# Substitutions in a nanobody against a Sutterellaceae UPF0033 protein

The target is a UPF0033 domain-containing protein from Sutterellaceae.

Target sequence: MLDLRGMACPLPVLRTKKALAKKAAGDVVEVLTDDPHAVPDIRLFCEQSGHILVAQEMQADGKTTKHVVKHRP

Starting nanobody: QVQLVESGGGLVQAGGSLRLSCAASGRTDSIDVMGWFRQAPGKERESVAAIIVDIGRTHYADSVKGRFTISRDNSKNTVYLQMNSLKPEDTAVYYCAAYEDNPGRPIEDNYYWGQGTQVTVSS

The two are predicted to dock like this:
């Protein structure tokens, strides 16, 4: 679980990229963000990088989004 | 140590264009993000544009989207800010910034700053 709440773009994408770089194909990284711009930014990053965006789920606090990202094959 | 040198500021009429440059030197291998901030008199410094160096992903403040474009040359040591359709509200000192991500430090301590270049947009 990578907690990136309190960070504005582009820092959530940067840190998500770095966390995935330490993973093997098929590994999962879970990321928390609270900047609304991080939702489309992480989605686009996954589309462009080939990593699989498994889920983006708004959390119970109505502010935090949990992103589930799987490292590309 | 990273040194950043801005150039390209000046006086321009509303509706005009300017291109800012920022040359980075020193230990640049660890720089993760480069970008531009601006500060008008009596206001807080605000982010304008940023580029994630290794993947080329760009970000813009809402107030400049569609008017400003950040780019980086292939050498990785220079970034540009193309500013089109300038408005008097864009008047500020523009700072080049380089960000080196160190998770063990506060985010504000991860930045290197240039000295700034003045942009003045007259009506």
């Amino acid at each position: 679980m990578l907690d990136l709440r309190g960070m504005a773009c582009p820092l959530p994408v940067l840190r998500t990229k770095k966390a995935l770089a330490k993973k093997a194909a098929g590994d999962v990284v879970e990321v928390l963000t609270d900047d609304p711009h991080a939702v489309p930014d992480i989605r686009l990053f996954c589309e462009q990088s080939g990593h699989i965006l498994v889920a983006q789920e708004m959390q119970a606090d109505g502010k935090t989004t949990k992103h589930v990202v799987k490292h590309r094959p | 140590q990273v040194q950043l040198v801005e150039s390209g500021g000046g006086l321009v009429q509303a509706g005009g264009s300017l291109r800012l440059s920022c040359a980075a030197s020193g230990r640049t291998d660890s720089i993760d993000v480069m970008g531009w901030f601006r500060q008008a008199p009596g206001k807080e410094r605000e982010s304008v544009a940023a580029i994630i160096v290794d993947i080329g992903r760009t970000h813009y403040a809402d107030s400049v989207k569609g008017r400003f474009t950040i780019s980086r040359d292939n050498s990785k040591n220079t970034v540009y800010l193309q500013m089109n359709s300038l408005k008097p509200e864009d008047t500020a000192v523009y700072y080049c910034a380089a960000y080196e991500d160190n998770p063990g430090r506060p985010i504000e301590d991860n930045y290197y700053w240039g000295q700034g270049t003045q942009v003045t947009v007259s009506s």

All structures and outcomes here are computed predictions that have not been checked by experiment.

## 1. D32S

Variant D32S shows a large loss of predicted affinity against the starting design. The binder's Asp32, in CDR1, rests against Leu14 on a target helix and forms a salt bridge with Lys18 one turn along. Serine is shorter and uncharged, so it probably suits this spot less well, though the mutant cannot be placed reliably enough to check.

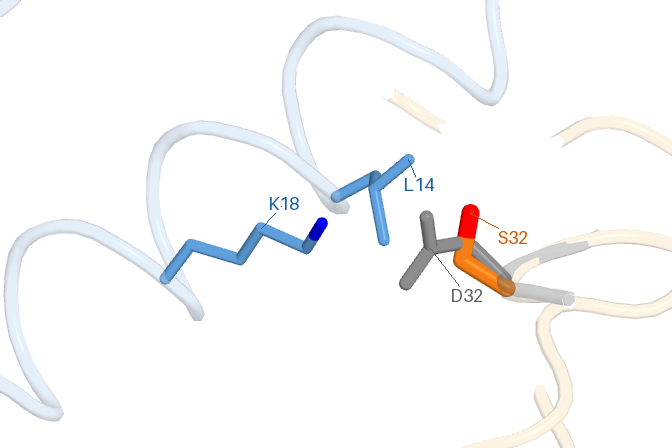
D32S laid onto the earlier pose, with the old side chain gray, the new one orange, and target Leu14 and Lys18 blue. In every panel, a dashed line is a polar contact in that particular model; a bond that most other predictions lack is treated as absent in the text.

## 2. I55T/R57G

The predicted effect of I55T/R57G is unfavorable for binding. In CDR2, Ile55 lies against the target's Lys17 and Phe45, while Arg57 touches its Leu44 and pairs with its Asp41. Threonine offers less nonpolar surface and glycine has no side chain, so lost packing is a plausible cause. The mutant has no dependable pose, and the two substitutions cannot be judged separately.

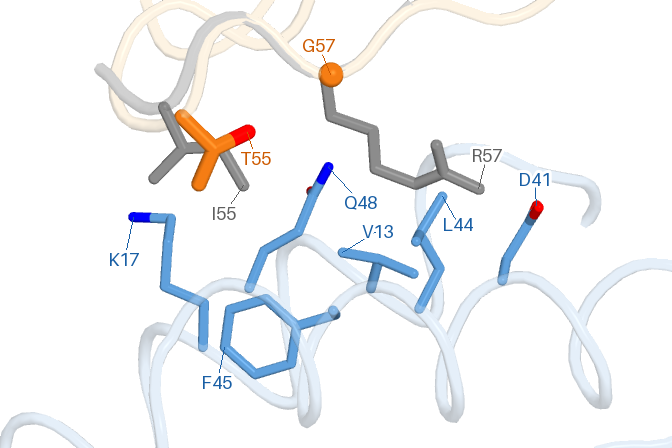
I55T/R57G laid onto the earlier pose, near target Lys17, Asp41, Leu44 and Phe45.

## 3. D32R

The modelled affinity of D32R comes out far behind the running best, still the starting design. The substitution replaces the acidic partner of target Lys18 with a long, positive side chain. Repulsion or a poor fit beside target Leu14 could be responsible, but with the mutant's placement uncertain, both are inferences.

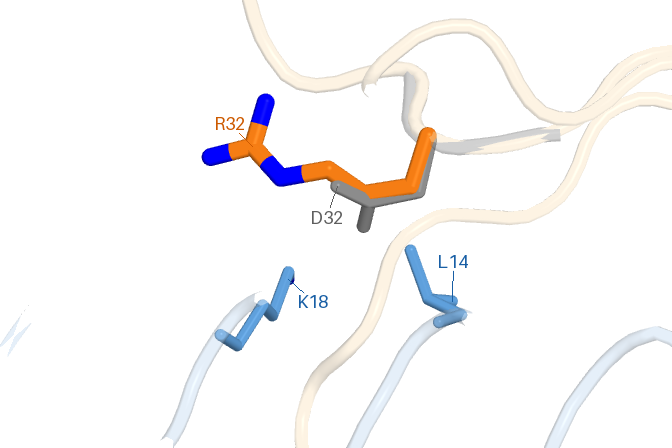
D32R laid onto the earlier pose, beside target Leu14 and Lys18.

## 4. D54E/Y111G

Should D54E/Y111G be made, recognition of the target is expected to deteriorate. Asp54 in CDR2 forms a salt bridge with target Lys17, and glutamate keeps that charge on a longer arm. Tyr111 in CDR3 only grazes target Leu11, but replacing its ring with glycine may loosen the loop. No trustworthy pose emerges to suggest which change matters more.

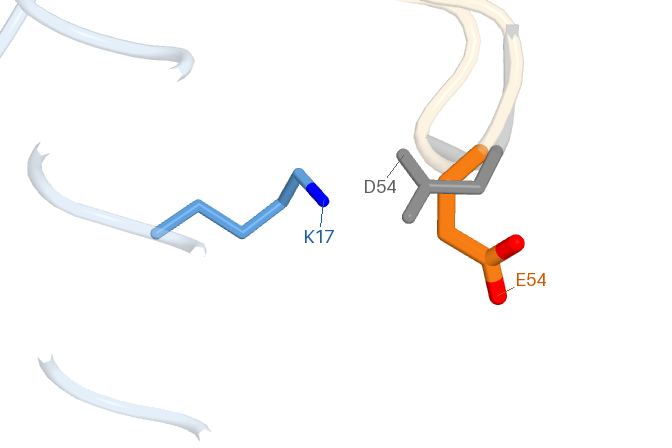
D54E laid onto the earlier pose, next to target Lys17.

## 5. D54S

According to the prediction, D54S makes the binder about as good at holding the target as before. Ser54 gives up the salt bridge and only brushes the target's Lys17, Phe45 and Gln48. The pose shifts: the binder's Asp32 loses its bridge to target Lys18, and its Ala50 and Ile52 leave target Pro10 and Val13, respectively.

In exchange, binder Ile55 reaches target Asp41 and Leu44, and binder Asp101 gains a backbone hydrogen bond to target Lys18. The gains and losses appear to cancel, and the substitution is not carried forward.

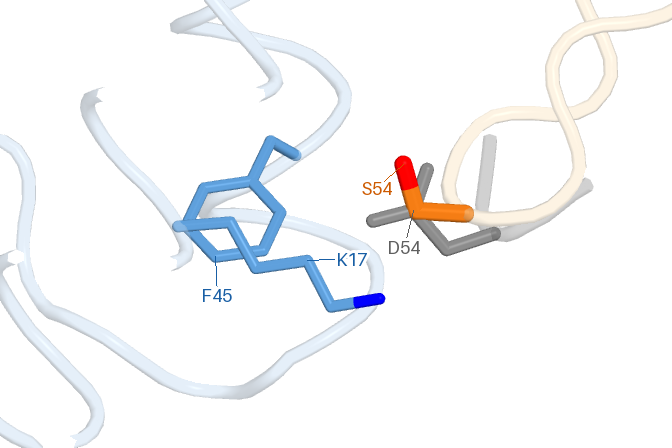
D54S with the old binder laid onto the new pose, near target Lys17 and Phe45.

## 6. A50S/D101S

Variant A50S/D101S brings a steep loss of predicted affinity. Asp101 in CDR3 lies against the target's Leu14 and Arg15 and forms salt bridges with both Arg15 and Lys18, which serine cannot do. Ala50 in CDR2 sets its methyl group against target Pro10, where a hydroxyl may be less welcome. The missing charge is an attractive explanation, but the substitutions come together and the resulting complex is uncertain.

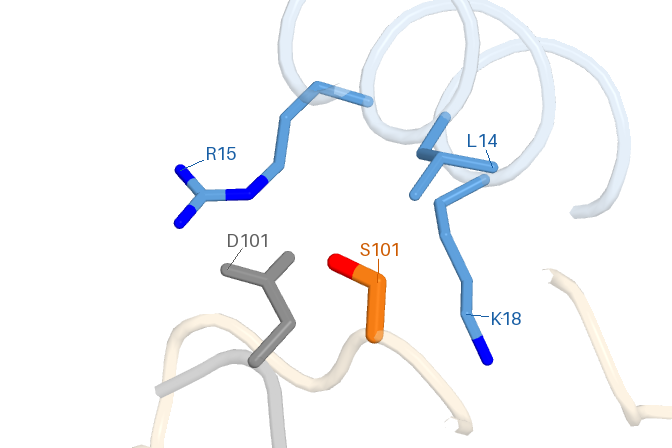
D101S with target Leu14, Arg15 and Lys18.

## 7. V33I/N102D

The computed effect of V33I/N102D is favorable for binding. Val33 in CDR1 touches target Pro10, and isoleucine, one carbon larger, keeps that contact while extending to target Leu14. In CDR3, position 102 only skims target Arg15 as either asparagine or aspartate, although a negative charge may suit that basic neighborhood.

The added packing is the visible change, but either substitution could contribute. Both are carried forward in the new running best.

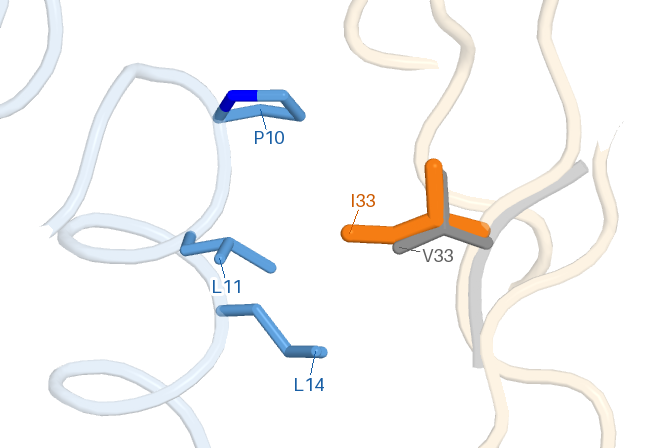
V33I with target Pro10, Leu11 and Leu14.

## 8. Y111M

Set against the new running best, the predicted affinity of Y111M falls far behind. The binder's Tyr111 makes only glancing contact with target Leu11, so the contacts do not explain a loss this large, and the mutant has no reliable pose. The tyrosine may support the shape of CDR3 in a way that flexible methionine cannot.

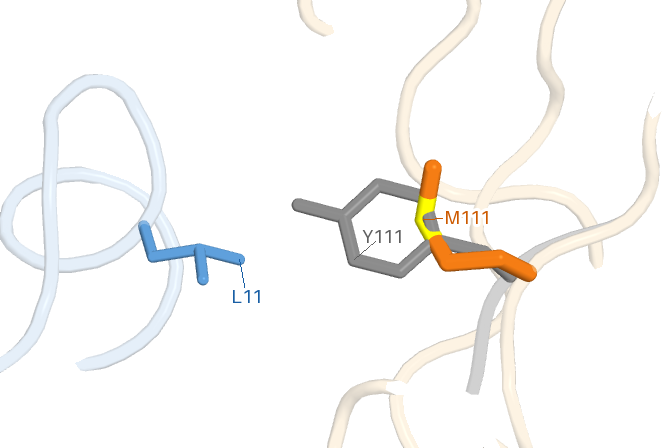
Y111M beside target Leu11.

## 9. I52V/Y111F

With I52V/Y111F, recognition of the target is expected to deteriorate sharply. Ile52 in CDR2 sits on a nonpolar patch formed by the target's Pro10, Val13 and Leu14, which valine may be too short to cover. Phenylalanine keeps the ring of binder Tyr111 but drops its hydroxyl. Both changes look conservative, yet together they leave the binding mode unresolved, and neither can be singled out.

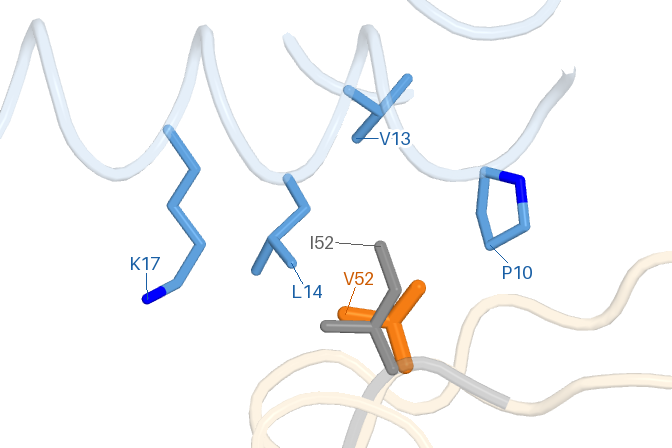
I52V with target Pro10, Val13, Leu14 and Lys17.

## 10. I55V/H59I

The prediction is that I55V/H59I makes the binder worse at holding the target. In the running best, His59 of CDR2 lies against target Cys9 and Pro10 and hydrogen-bonds to target Asp41. An isoleucine side chain cannot make that bond, and it finds no lasting contact. Position 55 trades the target's Lys17 and Phe45 for its Val13, Asp41 and Leu44, plus a backbone hydrogen bond to its Gln48.

The whole binder shifts. Its Asp32 switches from target Lys18 to Lys17, and its Ile33 and Ala50 both come off target Pro10. The new contacts apparently fail to make up for those lost on that target loop.

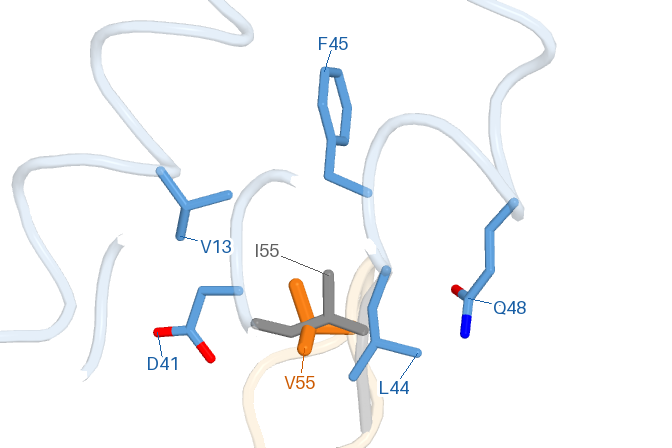
I55V with the old binder laid onto the new pose, among target Val13, Asp41, Leu44, Phe45 and Gln48.

## 11. R57Q

Variant R57Q gives a large gain in predicted affinity. In the running best, the binder's Arg57 touches target Leu44 and hydrogen-bonds to the backbone of target Asp41, without the salt bridge seen in the starting design. Glutamine keeps both contacts and adds packing against target Phe45.

A shorter, neutral side chain that can still hydrogen-bond seems to fit this helix better. R57Q joins V33I/N102D in the running best.

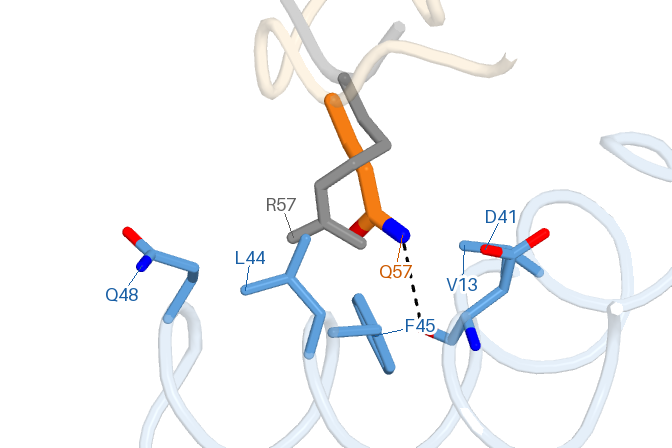
R57Q with target Asp41, Leu44, Phe45 and their neighbors.

## 12. Y99I

The modelled effect of Y99I is strongly unfavorable for binding. Tyr99 in CDR3 lies across the target's Leu11 and Leu14, whereas isoleucine scarcely reaches Leu11 and loses Leu14. Elsewhere, binder Ile33 picks up target Leu11, and binder Asp54 stops packing against target Lys17. Nonpolar character alone seems insufficient here, and spanning both leucines probably takes the breadth of the ring.

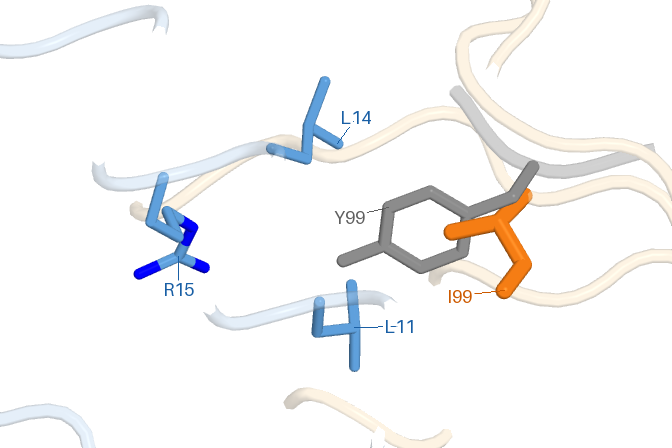
Y99I with target Leu11, Leu14 and Arg15.

## 13. D32V

The computed affinity of D32V comes out behind that of the running best. Valine preserves the contact with target Leu14 but cannot pair with target Lys18, and binder Asp54 again loses its packing against target Lys17.

The penalty is milder than with serine or arginine, although those were made in an earlier design. This suggests that fitting against Leu14 is part of what Asp32 provides, alongside its charge.

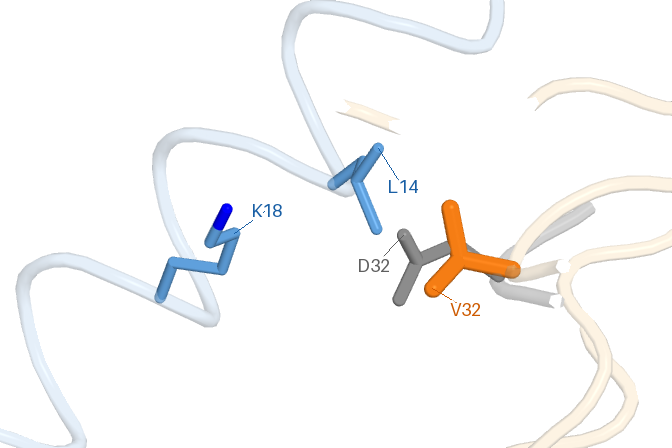
D32V with target Leu14 and Lys18.

## 14. I55E/D101N

Should I55E/D101N be made, recognition of the target is predicted to deteriorate severely. Glutamate puts a charge where binder Ile55 meets target Phe45 and Lys17. Asparagine keeps roughly the shape of binder Asp101 but cannot form its salt bridges to target Arg15 and Lys18. The mutant cannot be positioned with confidence, and while the result fits a need for an acid at 101, a second substitution again prevents a clean test.

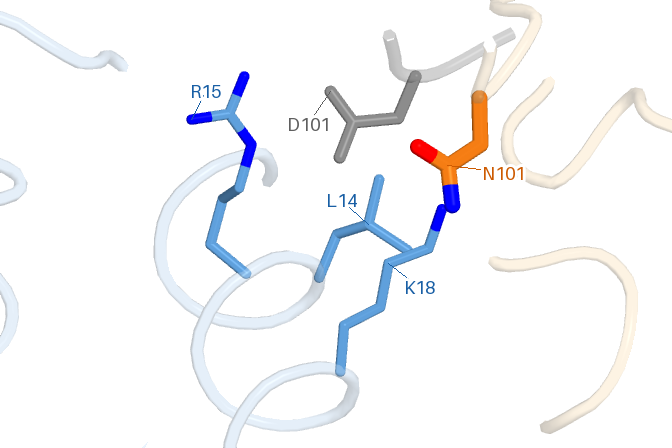
D101N laid onto the earlier pose, with target Leu14, Arg15 and Lys18.

## 15. D54Y/Y99S

According to the prediction, D54Y/Y99S leaves the binder much worse at holding the target. A bulky ring replaces the acid paired with target Lys17, and a small hydroxyl group replaces the ring covering target Leu11 and Leu14. The earlier single substitutions make position 99 the likelier cause, but there is no credible pose to inspect, and tyrosine at 54 may carry its own cost.

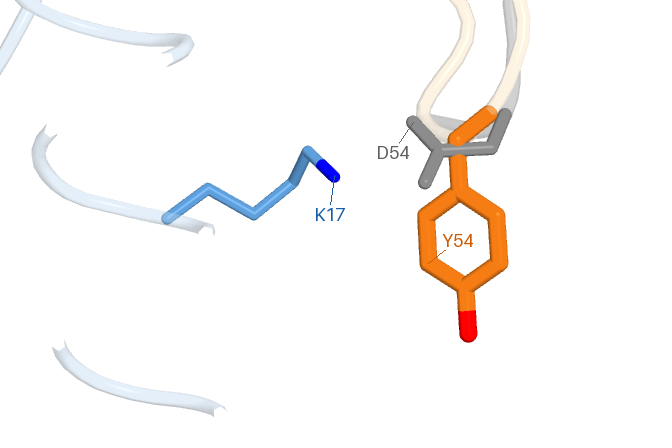
D54Y laid onto the earlier pose, beside target Lys17.

## 16. V53L/P103E

Variant V53L/P103E yields a gain in predicted affinity. Pro103 in CDR3 has only slight contact with target Arg15, while glutamate settles against it and forms a salt bridge with target Lys18. Position 53 in CDR2 makes no persistent target contact before or after, though its neighbor Ile52 gains packing against target Leu14.

The binder also gives up Asp32's bridge to target Lys18, Asp54's packing against target Lys17 and His59's hydrogen bond to target Asp41. Glu103 plausibly takes over at Lys18, but an indirect contribution from Leu53 cannot be excluded. Both substitutions are kept.

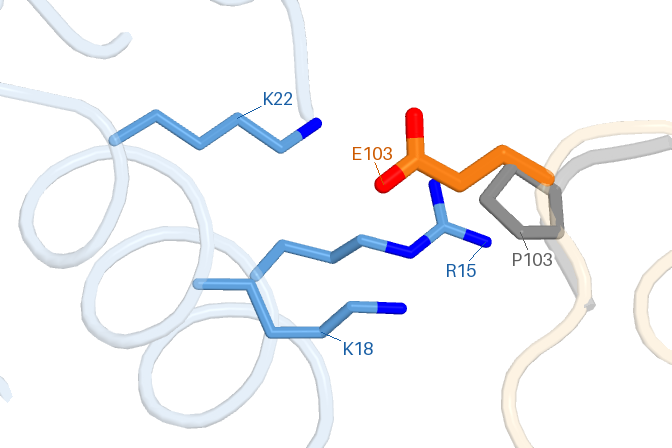
P103E with target Arg15, Lys18 and Lys22.

## The final design

The best design overall carries V33I/V53L/R57Q/N102D/P103E. It is predicted to bind far better than the starting nanobody, and its interface is modelled with confidence.

Final sequence: QVQLVESGGGLVQAGGSLRLSCAASGRTDSIDIMGWFRQAPGKERESVAAIILDIGQTHYADSVKGRFTISRDNSKNTVYLQMNSLKPEDTAVYYCAAYEDDEGRPIEDNYYWGQGTQVTVSS

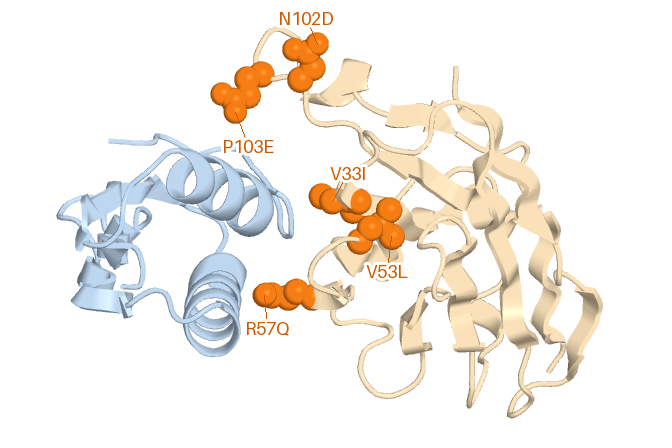
The whole final complex, with the target pale blue, the binder pale orange and the side chains that differ from the start as orange spheres.

## What this target wants from a binder

The predictions favor close nonpolar cover of the target's Pro10, Leu11, Val13 and Leu14. The binder supplies it with Ile33, Ala50, Ile52, Ile107 and the ring of Tyr99, for which the evidence is most direct.

Beside that patch, they favor acids facing the target's Arg15 and Lys18, namely binder Asp101 and Glu103, although neither position was changed alone. Aspartate is also preferred at binder position 32, even though its salt bridge is absent from the final complex. Binder Asp54 pairs with target Lys17, but serine does about as well in the starting design.

Against the target helix bearing Asp41, Leu44 and Phe45, the favored binder has nonpolar Ile55 and neutral, hydrogen-bonding Gln57. Its His59 rests on target Cys9, Pro10 and His37, and its framework Asp62 hydrogen-bonds to that same His37.

In the binder, the predictions argue against losing the ring at 99, putting serine, valine or arginine at 32, or restoring arginine at 57. Paired substitutions also caution against neutralizing Asp101, shortening Ile52, making Ile55 polar or replacing His59. Tyr111 is best retained too: it hardly meets the target, yet every mutant that replaces it is predicted to bind less well.